User: An exposed leucine on a helix lies at the heart of this site on a pyrin domain-containing protein from Testudinoidea. The binder is a nanobody, and both chains are numbered sequentially, without an antibody scheme.

Target: MPKTVRDHLLSTLANLGEAQLKNFKSKLNEIPLAEGYDNIPKGVLEKADPIELTDKMIQSYQETYAVVVAEEDSRRAAI

Starting nanobody: DVQLVESGGGLVQPGGSLRLSCAASESISGFSAMAWYRQGPGEQRELVAVIGNNGNAHYADSVKGRFTISRDNAKNMVYLLMSNLRPEDTAVYYCNRVGEGPWGQGTQVTVSS

How do they meet?

Expert: All structures and binding outcomes here are computer predictions, not laboratory measurements. The nanobody's L47, V50 and V98 gather around that leucine, target L10. Its H58 rests on target P50 and I51, and its K64 forms salt bridges with target D49 and E52. Each candidate is compared with the template, the best design so far.

User: What does H58F in CDR2 do?

Expert: H58F is predicted to bind better and becomes the template. Phenylalanine keeps histidine's contacts with target P50 and I51 and adds A14 and D49. A nonpolar ring probably suits this largely hydrophobic patch.

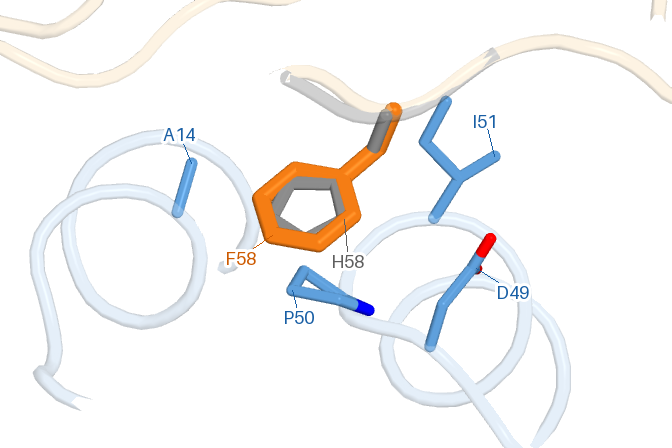
H58F beside target A14, D49, P50 and I51, with the old side chain gray, the new one orange and target residues blue. Each close-up shows one of several predicted models, with close polar atoms joined by dashes; the description keeps to bonds found in a majority of the models.

User: And S32A with V50P?

Expert: The pair is strongly disfavored by the calculation, which finds no reliable pose. In the template, S32 only brushes target S11 and N15, whereas V50 sits against L10, A14 and I51. Proline may distort that strand, though neither change is tested alone.

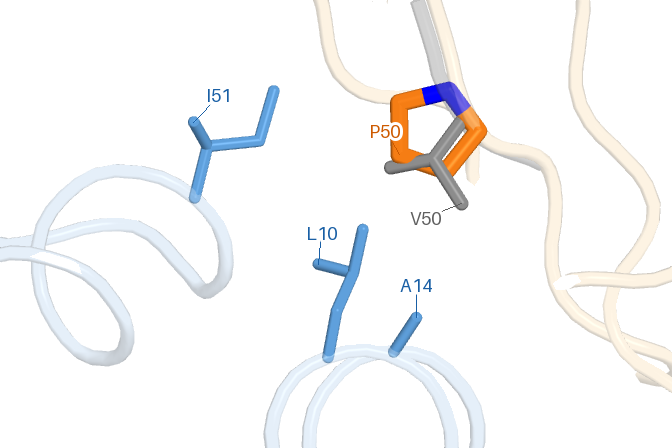
V50P with target L10, A14 and I51.

User: What about N54Y, F58R and Y59S?

Expert: This candidate is far less likely to bind, by the model, and its placement is uncertain. N54 and Y59 hardly meet the target, so the likeliest suspect is a charged arginine replacing the ring on target P50 and I51.

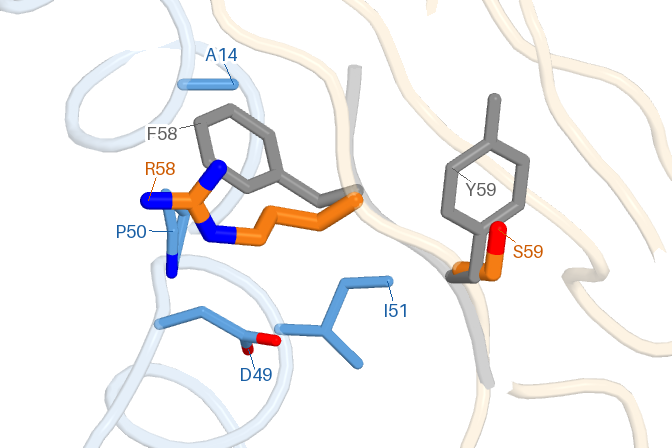
F58R and Y59S with target A14, D49, P50 and I51.

User: How does E100K in CDR3 fare?

Expert: E100K is computed to be very unfavorable. The glutamate forms a salt bridge with target K3, and with lysine no dependable complex emerges. Reversing the charge plausibly turns attraction into repulsion.

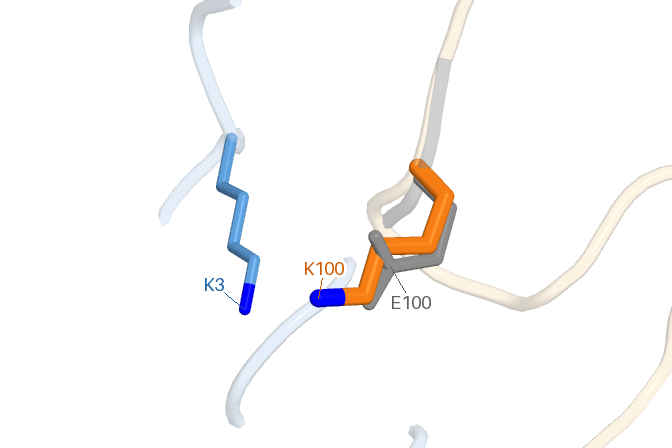
E100K with target K3.

User: And next door, G101E?

Expert: G101E leaves predicted binding about the same, so the template stays. Glycine grazes target M1, while glutamate lies against it and hydrogen-bonds to its backbone. Binder V50 loses contact with target L10, which may offset the gain.

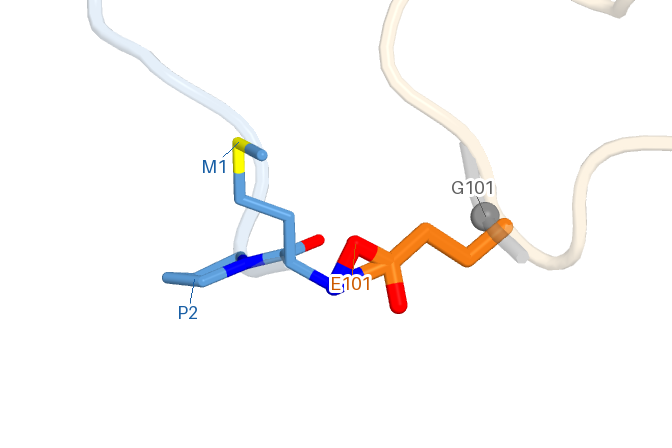
G101E with target M1 and P2.

User: What happens with S32Y, N54G and F58H?

Expert: The modelled interface deteriorates. Histidine gives up phenylalanine's contacts with target A14 and D49, Y32 only skims N15, and G54 has no stable partner. Binder F31 gains a backbone hydrogen bond to target N15, but V50 leaves L10. Undoing H58F probably contributes.

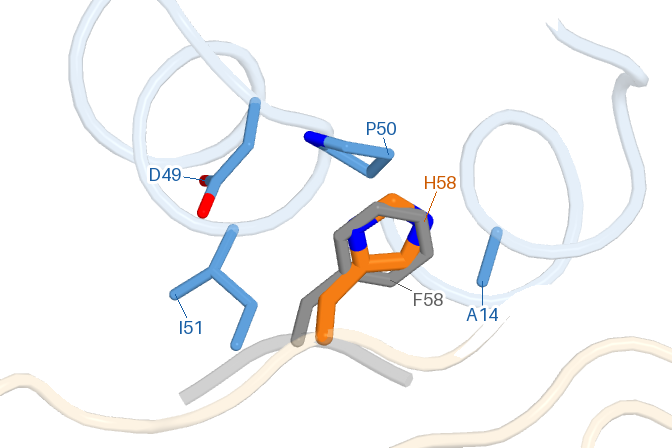
F58H with target A14, D49, P50 and I51.

User: What about G52F?

Expert: G52F is predicted to bind much worse, with no trustworthy pose. The glycine lies close to target A14 and N15, where there may be no room for a ring.

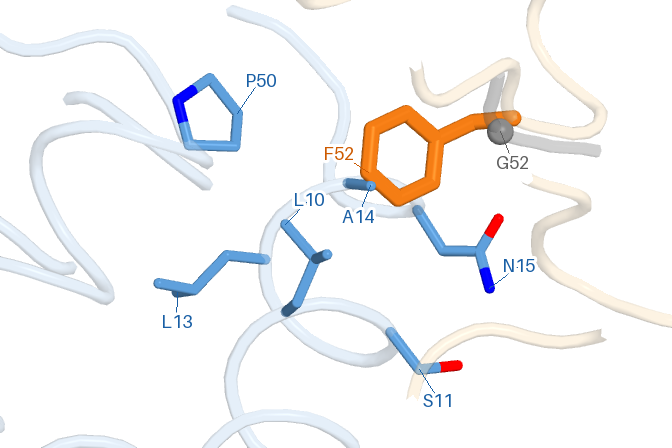
G52F laid onto the template's pose, near target L10, A14 and N15.

User: And N53K with V98I?

Expert: The modelled interface improves, and both changes enter the template. K53 keeps the backbone hydrogen bond to target N15 and now also leans against that residue. I98 touches target D7, L10 and S11 as valine does, perhaps filling the space more fully, although binder V50 loses target A14. Either change could be responsible.

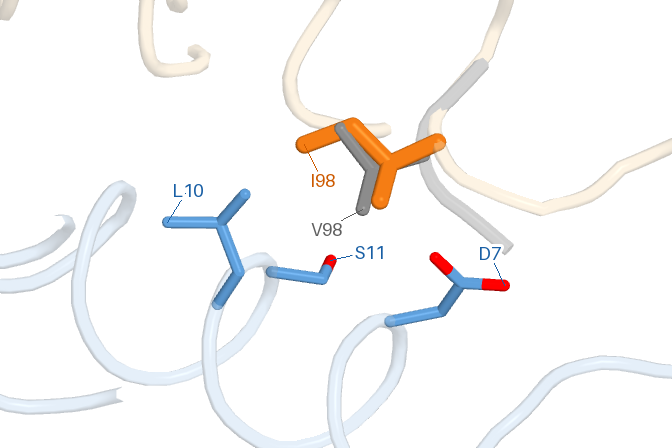
V98I with target D7, L10 and S11.

User: How about N54G, G99A and G101I?

Expert: That combination is computed to be highly unfavorable. A99 presses on target K3 and D7, which glycine only grazes, but G54 and I101 make no lasting contact, and binder E100 stops resting on K3. The added methyl may crowd the loop.

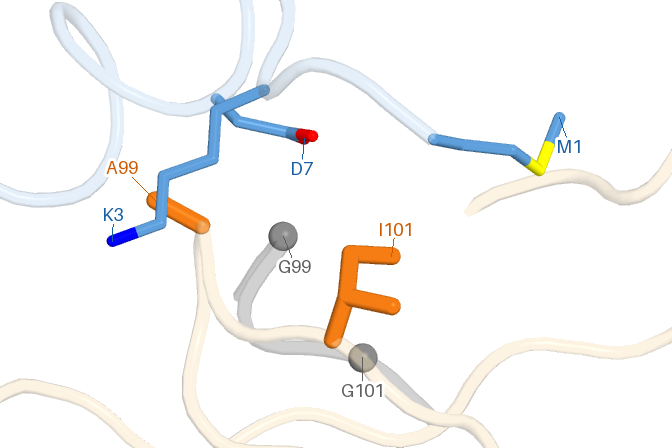
G99A and G101I with target M1, K3 and D7.

User: What does G99H do alone?

Expert: G99H is predicted to bind worse. Unlike glycine, histidine sits against target D7 and hydrogen-bonds to it, so the contacts do not explain the result. The loop may need glycine's flexibility or small size.

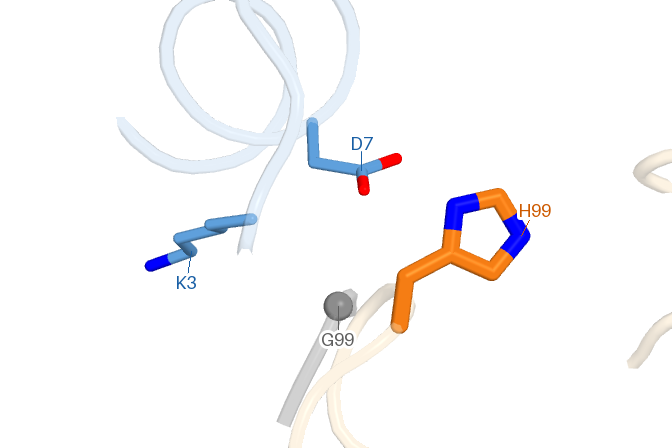
G99H with target K3 and D7.

User: And F58V, G99Q and G101I together?

Expert: The calculation strongly disfavors them and cannot place the nanobody reliably. Valine removes the ring covering target D49, P50 and I51, while two lightly touching CDR3 glycines gain bulk. Any of these could matter.

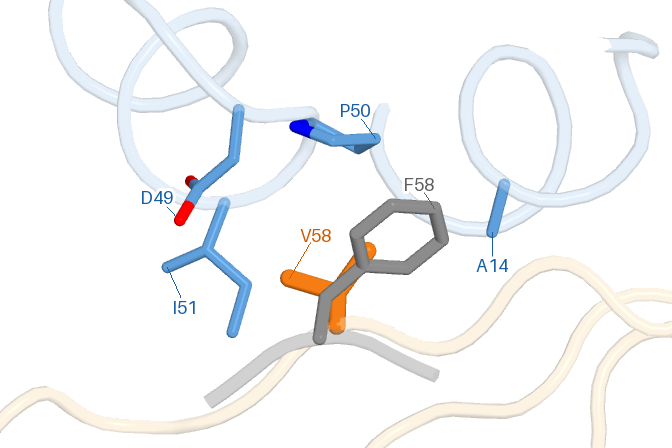
F58V with target A14, D49, P50 and I51.

User: What about Y59L with G99R?

Expert: By the model, this candidate is much less likely to bind, and it has no convincing pose. Both original residues make only glancing contact. Arginine would put bulk and positive charge near target K3, though Y59L may share the blame.

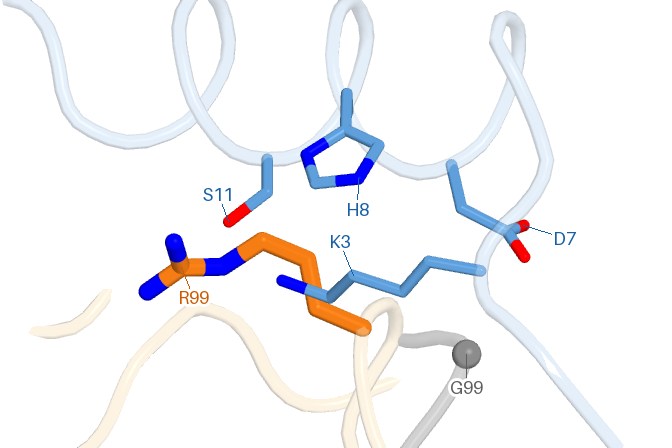
G99R laid onto the template's pose, near target K3, D7, H8 and S11.

User: How does G101E fare on the present template?

Expert: Here G101E is favored by the calculation and is kept. Glutamate again replaces a faint touch on target M1 with close contact and a hydrogen bond to its backbone. This time nothing is lost elsewhere, which suggests that a change's value depends on its surroundings.

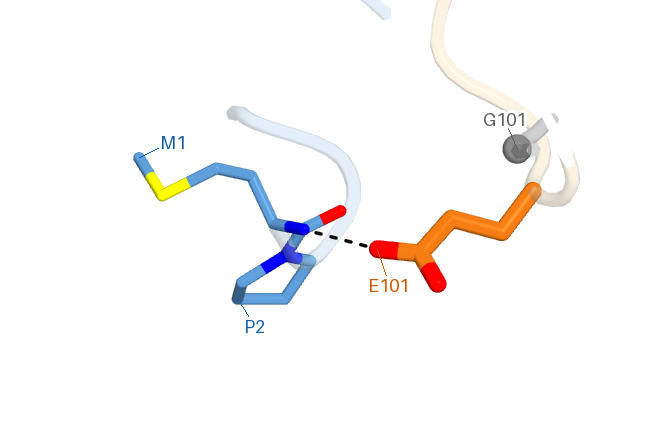
G101E with target M1 and P2.

User: And S32G, A33G and Y59R?

Expert: This candidate is predicted to bind better and becomes the template. Locally, little shifts: position 33 keeps its backbone hydrogen bond to target N15, and the other two remain peripheral. Elsewhere, framework Y37 gains a hydrogen bond to target D7, and L47 meets target R6. A trimmer CDR1 might let the nanobody settle closer, but no single change can be credited.

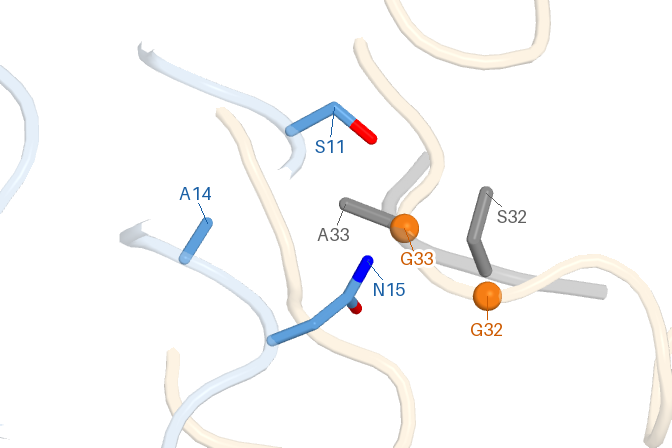
A33G and S32G with target S11, A14 and N15.

User: What does I98V do?

Expert: With I98V, the modelled interface deteriorates sharply. Valine still touches target D7, L10 and S11, but binder Y37 loses its bond to D7 and V50 loses L10. Isoleucine's extra carbon appears to support the surrounding fit.

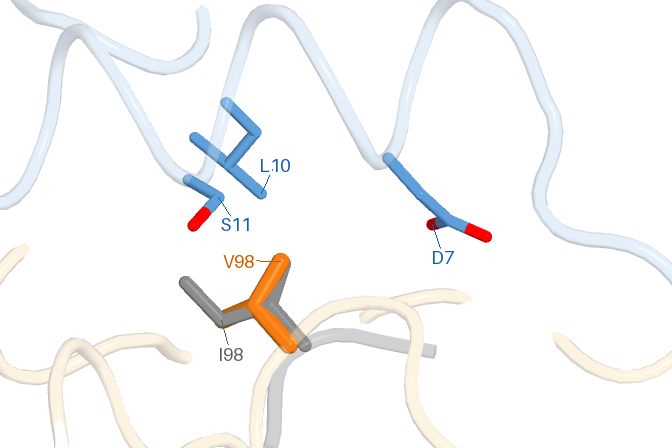
I98V with target D7, L10 and S11.

User: And K53S?

Expert: K53S is computed to be unfavorable. Serine retains the backbone bond to target N15 and trades lysine's packing for another hydrogen bond. Binder E100 also loses its contact and salt bridge with target K3, a distant cost that may outweigh the new bond.

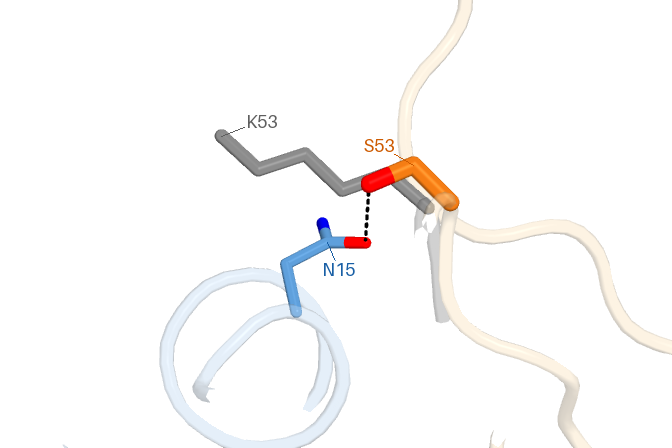
K53S with target N15.

User: What about N54H with G99A?

Expert: The pair is less likely to bind, by the model. Where the template makes faint contacts, H54 hydrogen-bonds to target N15's backbone and A99 rests on D7. However, binder L47 loses target R6 and I98 loses L10, so gains at the edge may cost central packing.

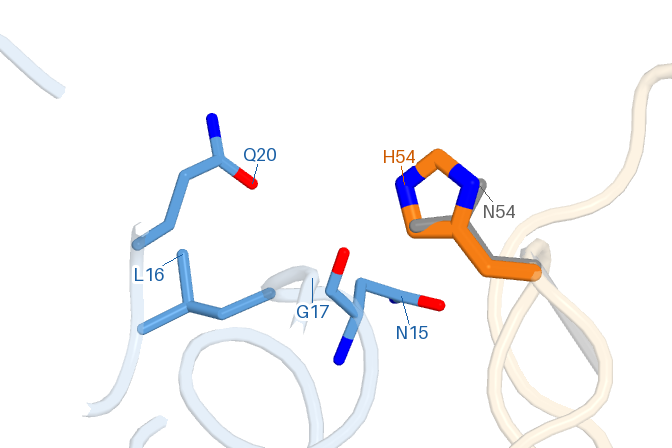
N54H with target N15, L16, G17 and Q20.

User: Which design comes out best overall?

Expert: The template carrying S32G, A33G, N53K, H58F, Y59R, V98I and G101E. It is predicted to bind far better than the start, with a confidently modelled interface.

Final nanobody: DVQLVESGGGLVQPGGSLRLSCAASESISGFGGMAWYRQGPGEQRELVAVIGKNGNAFRADSVKGRFTISRDNAKNMVYLLMSNLRPEDTAVYYCNRIGEEPWGQGTQVTVSS

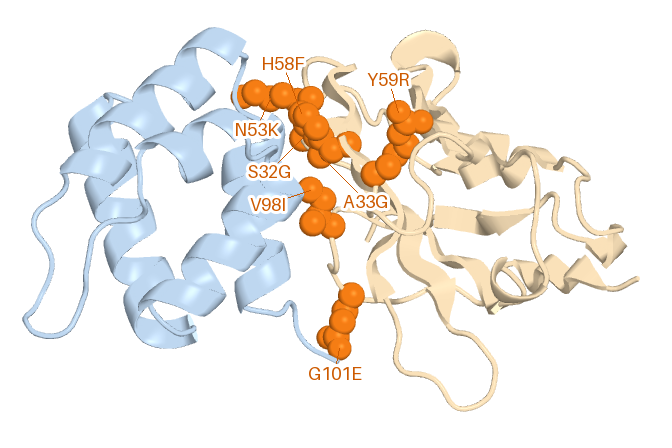
The final complex, with the target pale blue, the binder pale orange and side chains that differ from the start as orange spheres.

User: What does this target want from a binder?

Expert: The predictions favor a hydrophobic center over target L10, A14, P50 and I51, supplied by binder L47, V50, phenylalanine at 58 and isoleucine rather than valine at 98.

Around it, they favor matched polar partners. Binder E100 pairs with target K3, K64 with D49 and E52, and Y37 with D7. Binder G33 and K53 make backbone hydrogen bonds to target N15, with lysine's long chain adding packing. Glutamate at 101 can help by reaching target M1, depending on the template.

They disfavor positive charge at binder position 100 and bulk at glycines 52 and 99. Proline at 50 and replacements of N54 also look risky, though these appear only alongside other changes. A new hydrogen bond does not guarantee better predicted binding, especially when established contacts are lost.